Nanobody substitutions against the molybdopterin synthase sulfur carrier subunit

The target is the bacterial molybdopterin synthase sulfur carrier subunit.

Target sequence: MLEVLAMLITVQIPSSLRAECGGSAQLEVSAENVQQALDELQRTQPQLYRNVCDETGSLRKHMNLFVNESLLNRRDGPQTELRSGDTLFIMTAVSGG

Starting nanobody, numbered sequentially along the chain: QVQLQESGGGLVQAGGSLRLSCAASGRTISDYSMGWFRQAPGKEREFVATVSVSGGSTVYADFVKGRFTLSRDNAKNMVYLQMNSLKPEDTAVYYCGASAFEEPIAIEGLYEYWGQGTQVTVSS

Backbone model:
Amino acid sequence: MLEVLAMLITVQIPSSLRAECGGSAQLEVSAENVQQALDELQRTQPQLYRNVCDETGSLRKHMNLFVNESLLNRRDGPQTELRSGDTLFIMTAVSGG
Amino acid sequence: QVQLQESGGGLVQAGGSLRLSCAASGRTISDYSMGWFRQAPGKEREFVATVSVSGGSTVYADFVKGRFTLSRDNAKNMVYLQMNSLKPEDTAVYYCGASAFEEPIAIEGLYEYWGQGTQVTVSS
């Protein structure tokens, strides 16, 4: 449990999507930026990934990502650097009107 | 779909107490972390308190300083905010929110459902 997992990122899964990843409320991925985190989800949790991103790899219109406290910009967000202990929140965008 | 309705607001003298209630309907709150936020005129909505799905972890904004106590009663589908030692600075509309994550959530943007708010006015 030591330094072998130094770049672990926690991915928080909203209740509406947990069925797509075996019921897990959170997952761990090794990633240095948001794009790598999404790539790892595509490999390991393909059904969850398809709900989050479309066939081109773009974030679906109804989905938002947060890194810790910050909502990610759809254009630049994938390059956002991640550090060990960061949290990536997957969230359905609220149609607030 | 969760509908939230706050109650218990009102006018109170500084140093007094109020207990806010948040009644949920449509679905049980047992799957949601729950929070209270407030918004004073001309200001943005700010975090007050939040509690995990299990009720085992509660986080308060620094300005609370032990004056408020958040609790949840899943059997009654209710959340409560006990507010003691109230100050004029606590004057605001108080909103109850529900978030689909298990952890206590202090970030407004991570809340999916909101109530309509209840006014708290603290006179000096």

All structures and effects on binding described here come from computational prediction, and none from a laboratory measurement.

Against the target, the Ile107→Tyr form of the nanobody is predicted to perform worse than the starting design. Ile107, in the CDR3 loop, rests against target Glu69. The tyrosine variant cannot be placed reliably on the target, so its contacts offer no explanation. The starting design remains the parent, the best design so far and the basis for the next variant.

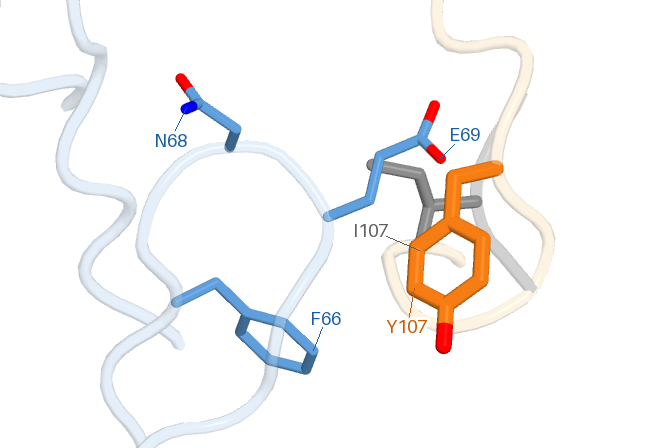
Ile107→Tyr near target Phe66, Asn68 and Glu69, with the old side chain gray, the new one orange and target residues blue. Dashes in these pictures mark polar contacts in a single prediction; the description keeps to bonds found in a majority of the models.

With Glu103→Leu/Ile105→Gly in place, predicted binding falls sharply. In the parent's CDR3, Glu103 hydrogen-bonds to target Gln12 and Ile105 lies against target Phe89; the variant has no dependable bound structure. Glycine may cost a hydrophobic contact and loosen the loop, but the two effects cannot be separated. Neither substitution is kept.

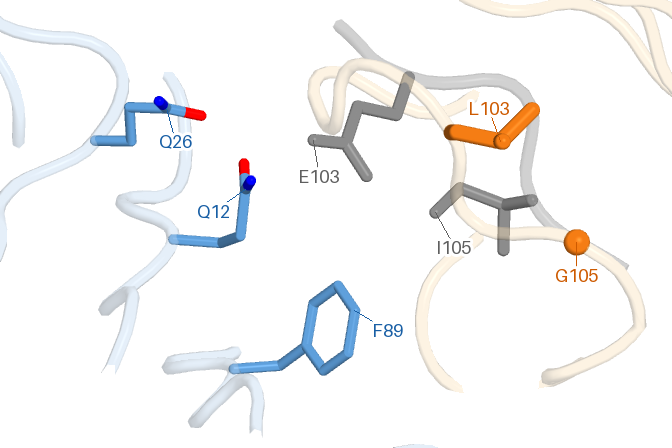
Glu103→Leu/Ile105→Gly beside target Gln12, Gln26 and Phe89.

The Gly109→Ser variant is predicted to perform worse than the parent. Gly109, in CDR3, only grazes target Phe66 and Met91, and with serine the binding geometry is uncertain. A hydroxyl may suit these nonpolar neighbours poorly. Glycine stays.

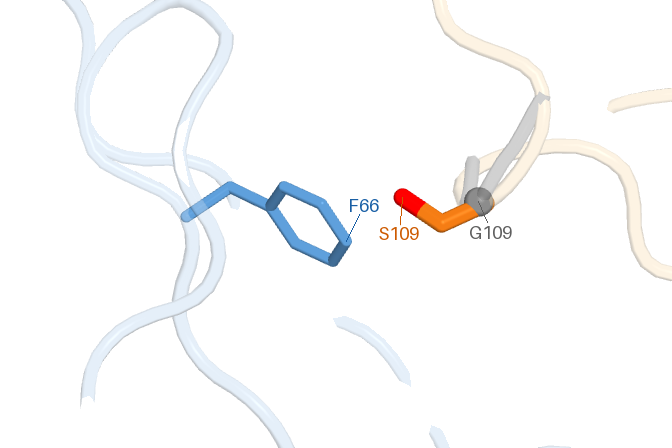
Gly109→Ser overlaid on the parent's pose, with target Phe66.

The Leu110→Ala form is expected to bind less well than the parent. Leu110, in CDR3, sits on a hydrophobic patch made by target Phe66, Phe89 and Met91. The variant has no well-defined placement, and alanine is probably too short to cover the patch. Leucine is retained.

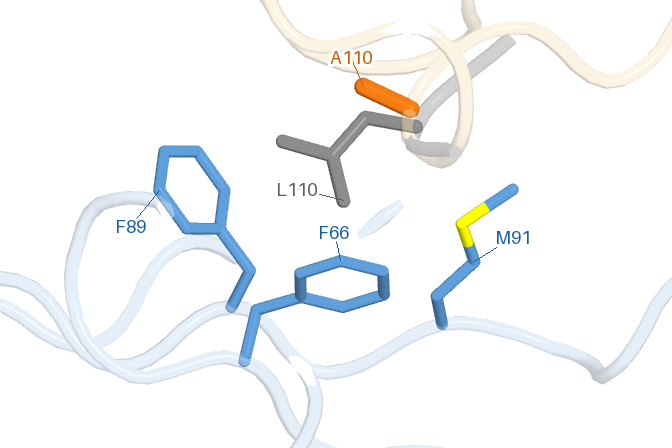
Leu110→Ala overlaid on the parent's pose, with target Phe66, Phe89 and Met91.

With Val53→Ala/Ile107→Phe in place, predicted binding rises. Position 53, in CDR2, makes no consistent target contact with either side chain. Phe107 keeps the contact with target Glu69 and adds target Phe66, while binder Tyr32 now meets target Ser15 and binder Phe101 meets target Ile90. Contact between the aromatic rings is a plausible source of the gain, although neither substitution is tested alone. This variant becomes the parent.

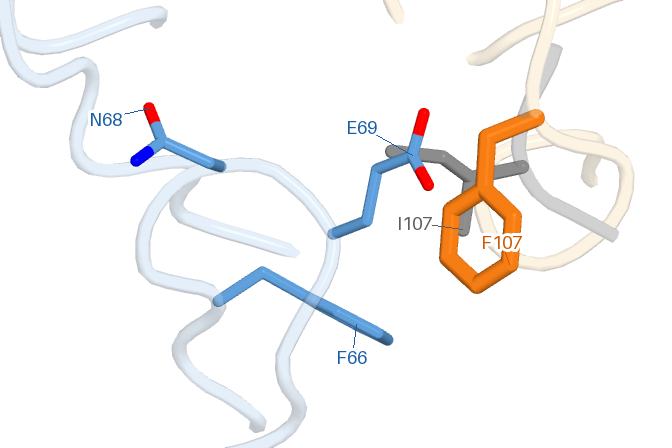
Ile107→Phe beside target Phe66, Asn68 and Glu69.

Against the target, the Asp31→Tyr/Phe107→Lys variant is modelled as performing worse than the parent. Asp31, in CDR1, has a backbone hydrogen bond with target Arg18, which tyrosine merely brushes. Lys107 still reaches target Phe66 and Glu69. Binder Glu103 and Glu112 gain hydrogen bonds to target Gln12 and Ser15, respectively, while binder Phe101 loses target Ile90. Losing the bond to Arg18 or the ring at 107 may outweigh the gains, and the pair is dropped.

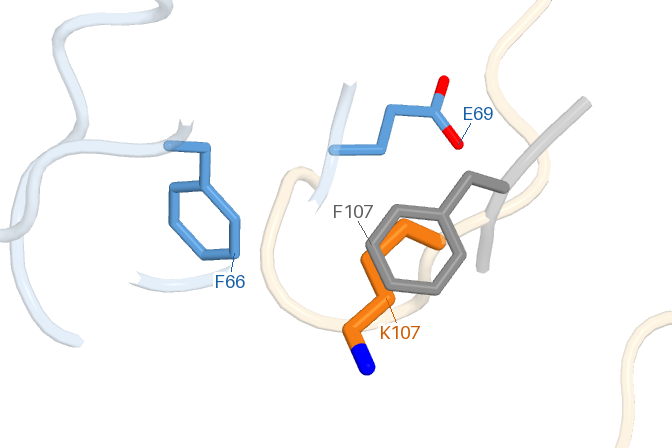
Phe107→Lys beside target Phe66 and Glu69.

The Glu103→Ile form is predicted to perform far better than the parent. In this parent Glu103 hardly reaches target Gln12, whereas isoleucine fits against both Gln12 and target Phe89. The likely benefit is that a poorly engaged charge gives way to a branched hydrocarbon that covers nonpolar surface. Ile103 is carried forward in the new parent.

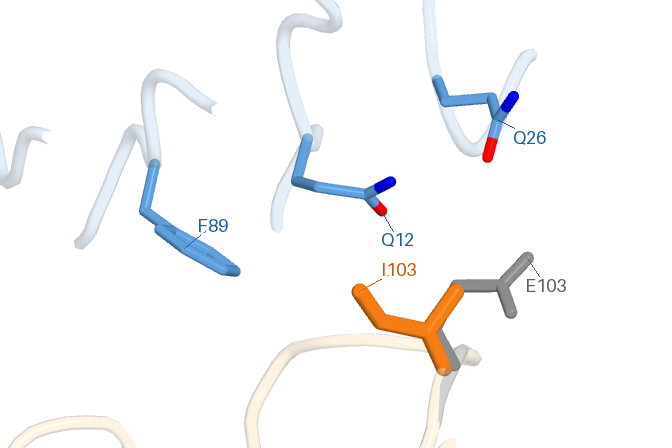
Glu103→Ile beside target Gln12, Gln26 and Phe89.

With Phe101→Val in place, computed binding falls steeply. Phe101, in CDR3, nestles among target Gln12, Ile13, Pro14, Phe89 and Ile90. Valine gives no trustworthy complex, which suggests that a small hydrophobic side chain cannot fill the space the ring occupies. The parent is unchanged.

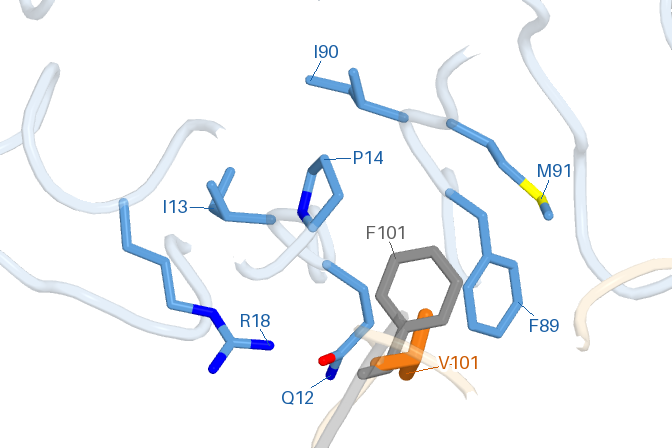
Phe101→Val overlaid on the parent's pose, with target residues including Gln12, Ile13, Pro14, Phe89 and Ile90.

The Phe101→Thr/Leu110→Met variant is expected to perform far worse than the parent. It removes the same ring and also replaces the leucine lying against target Phe66 and Phe89. Its position on the target is unresolved, and this variant alone cannot divide the loss between the substitutions. Both are discarded.

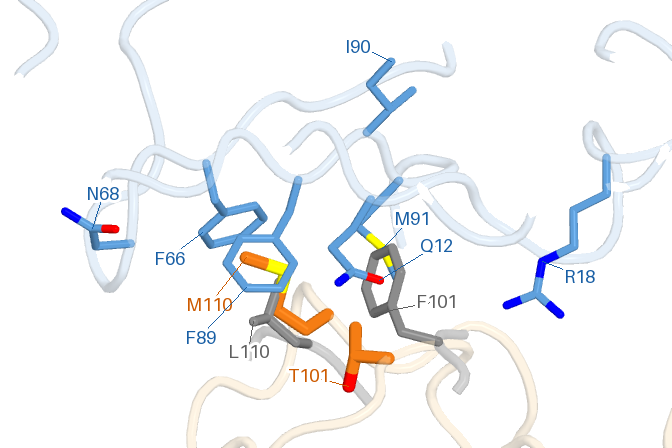
Phe101→Thr/Leu110→Met with target residues including Gln12, Phe66, Phe89 and Ile90.

Against the target, the Phe107→Met/Leu110→Ile form fares far worse than the parent in the prediction. Both positions keep their partners, with Met107 adding target Asn68 and Phe89 and Ile110 adding target Met91. Binder Glu112 also picks up target Val94. In CDR1, however, Asp31 loses its backbone hydrogen bond with target Arg18, and Tyr32 loses its hydrogen bond and packing with target Ser15. Added contacts evidently need not mean a better fit, though the cause is unclear. Neither substitution is kept.

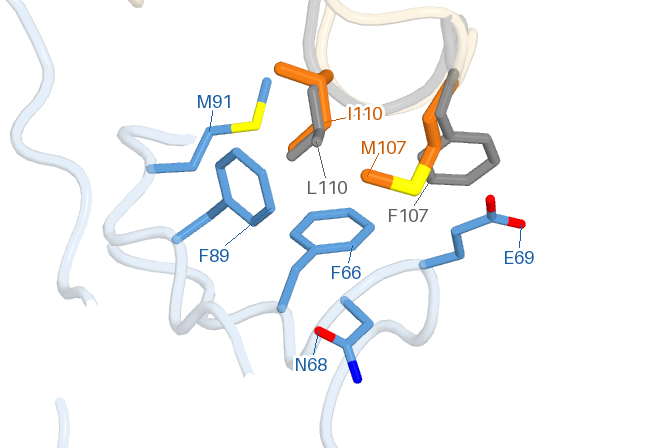
Phe107→Met/Leu110→Ile beside target Phe66, Asn68, Glu69, Phe89 and Met91.

With Gly109→Ala in place, predicted binding stays about level. The added methyl group settles against target Phe66, which glycine only skims, while binder Tyr32 loses its hydrogen bond to target Ser15. The position appears to tolerate alanine without benefit, and the parent keeps glycine.

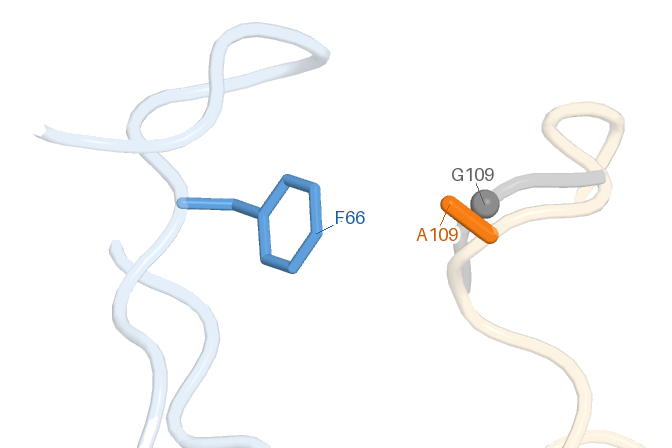
Gly109→Ala beside target Phe66.

The Phe101→Thr variant is predicted to perform far worse than the parent. A small polar side chain replaces the ring that spans target Gln12 to Pro14, Phe89 and Ile90, and no reliable bound arrangement emerges. Since binder Leu110 is intact here, threonine at 101 is enough by itself for a large loss. Phe101 stays.

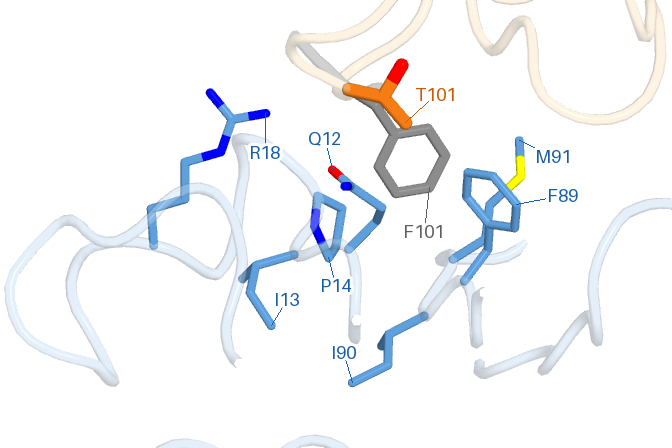
Phe101→Thr overlaid on the parent's pose, with target residues including Gln12, Ile13, Pro14, Phe89 and Ile90.

The Glu112→Val form is modelled as binding less well than the parent. Glu112, late in CDR3, lightly touches target Ser15, Met91, Thr92 and Val94, while valine retains only a faint contact with Met91. The longer, polar glutamate may be better suited to reaching the hydroxyl groups in this area, and it is retained.

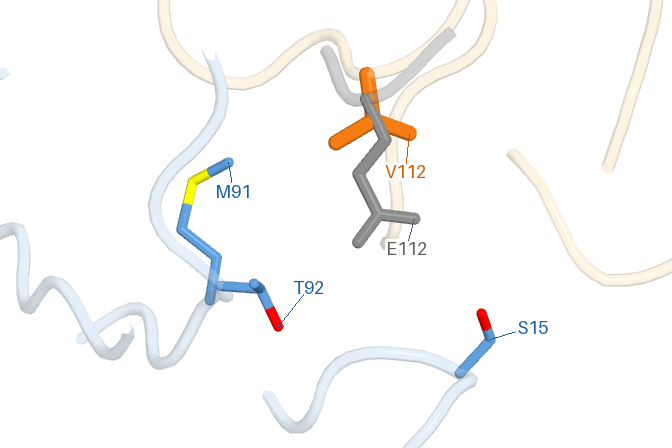
Glu112→Val beside target Ser15, Met91 and Thr92.

With Tyr111→Arg in place, predicted binding falls a long way. Tyr111, in CDR3, makes only glancing contact with target Met91 and Val94, and the arginine variant cannot be positioned with confidence. Such slight contacts do not explain so large a loss; the tyrosine may help hold the loop in shape. The substitution is dropped.

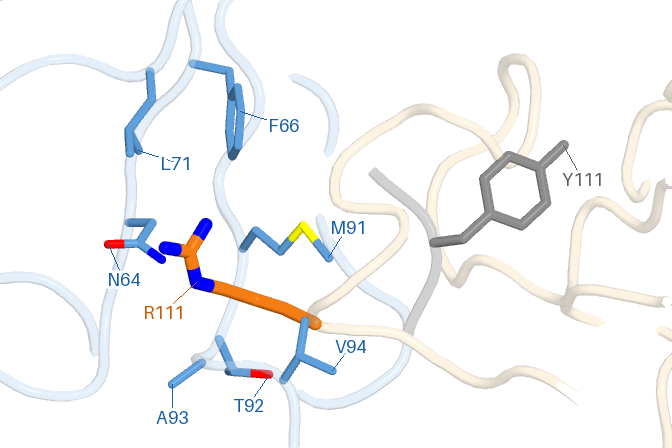
Tyr111→Arg overlaid on the parent's pose, with target residues including Phe66, Met91 and Val94.

Against the target, the Gly109→Tyr variant is expected to perform on par with the parent. Tyrosine leans on target Phe66 and binder Ala100 gains contact with target Met91, but the hydrogen bond from binder Tyr32 to target Ser15 disappears. There seems to be room for a large side chain, yet as with alanine there is no net gain. Glycine remains.

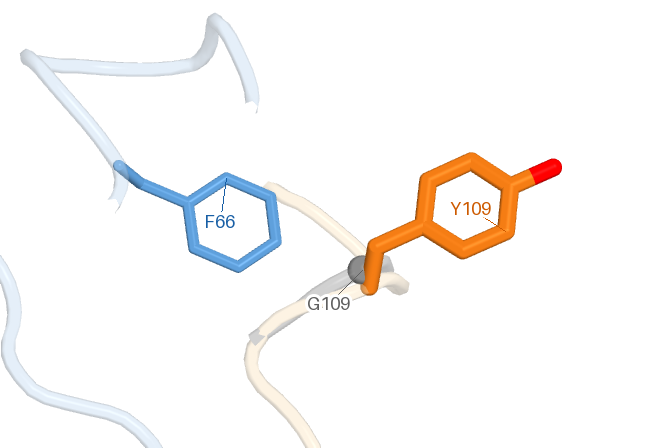
Gly109→Tyr beside target Phe66.

The Tyr32→Leu form is predicted to perform better than the parent. Tyr32, in CDR1, lies against target Ser15 and hydrogen-bonds to it, whereas leucine scarcely reaches it. The contacts do not account for the improvement, but the result suggests that this hydrogen bond is dispensable. Leu32 is kept.

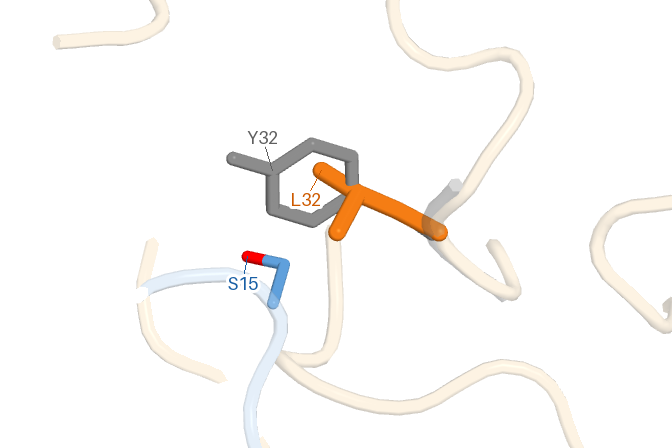
Tyr32→Leu beside target Ser15.

The best design overall carries Tyr32→Leu/Val53→Ala/Glu103→Ile/Ile107→Phe. It is predicted to bind far better than the starting nanobody, and its interface is modelled with confidence.

Final sequence: QVQLQESGGGLVQAGGSLRLSCAASGRTISDLSMGWFRQAPGKEREFVATVSASGGSTVYADFVKGRFTLSRDNAKNMVYLQMNSLKPEDTAVYYCGASAFEIPIAFEGLYEYWGQGTQVTVSS

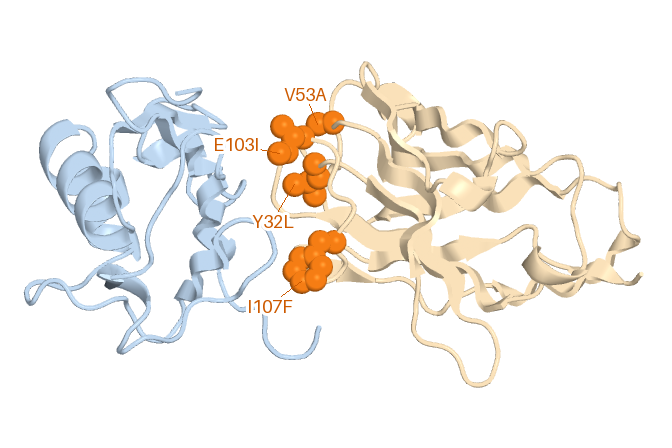
The whole final complex, with the target pale blue, the binder pale orange and side chains that differ from the start as orange spheres.

The predictions favor a binder whose CDR3 covers the target's nonpolar surface with well-fitting hydrophobic side chains. They prefer a phenylalanine ring at binder position 101, among target Gln12, Ile13, Pro14, Phe89 and Ile90, and isoleucine over glutamate at 103, against target Gln12 and Phe89. Binder Ile105 also lies on target Phe89, Leu110 spans target Phe66 and Phe89, and Phe107 meets target Phe66 and Glu69, although its benefit is seen only together with Ala53.

Polar contacts surround this core in the favored design. Target Arg18 forms salt bridges with binder Asp31 and Glu102, and backbone hydrogen bonds with binder Asp31 and Ala100. Target Ser15 hydrogen-bonds to binder Arg27 and the Ala100 backbone. Binder Glu112 bonds to target Thr92 while resting on target Met91 and Val94. At binder position 32, leucine is preferred to tyrosine despite making less contact.

The predictions argue against smaller side chains at binder positions 101 and 110, tyrosine at 107, arginine at 111 and valine at 112. At 109, serine is unfavorable in the starting design, while alanine and tyrosine add nothing in a later parent. Tyr31, Leu103, Gly105, Lys107, Met107, Ile110 and Met110 appear only in unfavorable pairs, so the case against each one is less certain.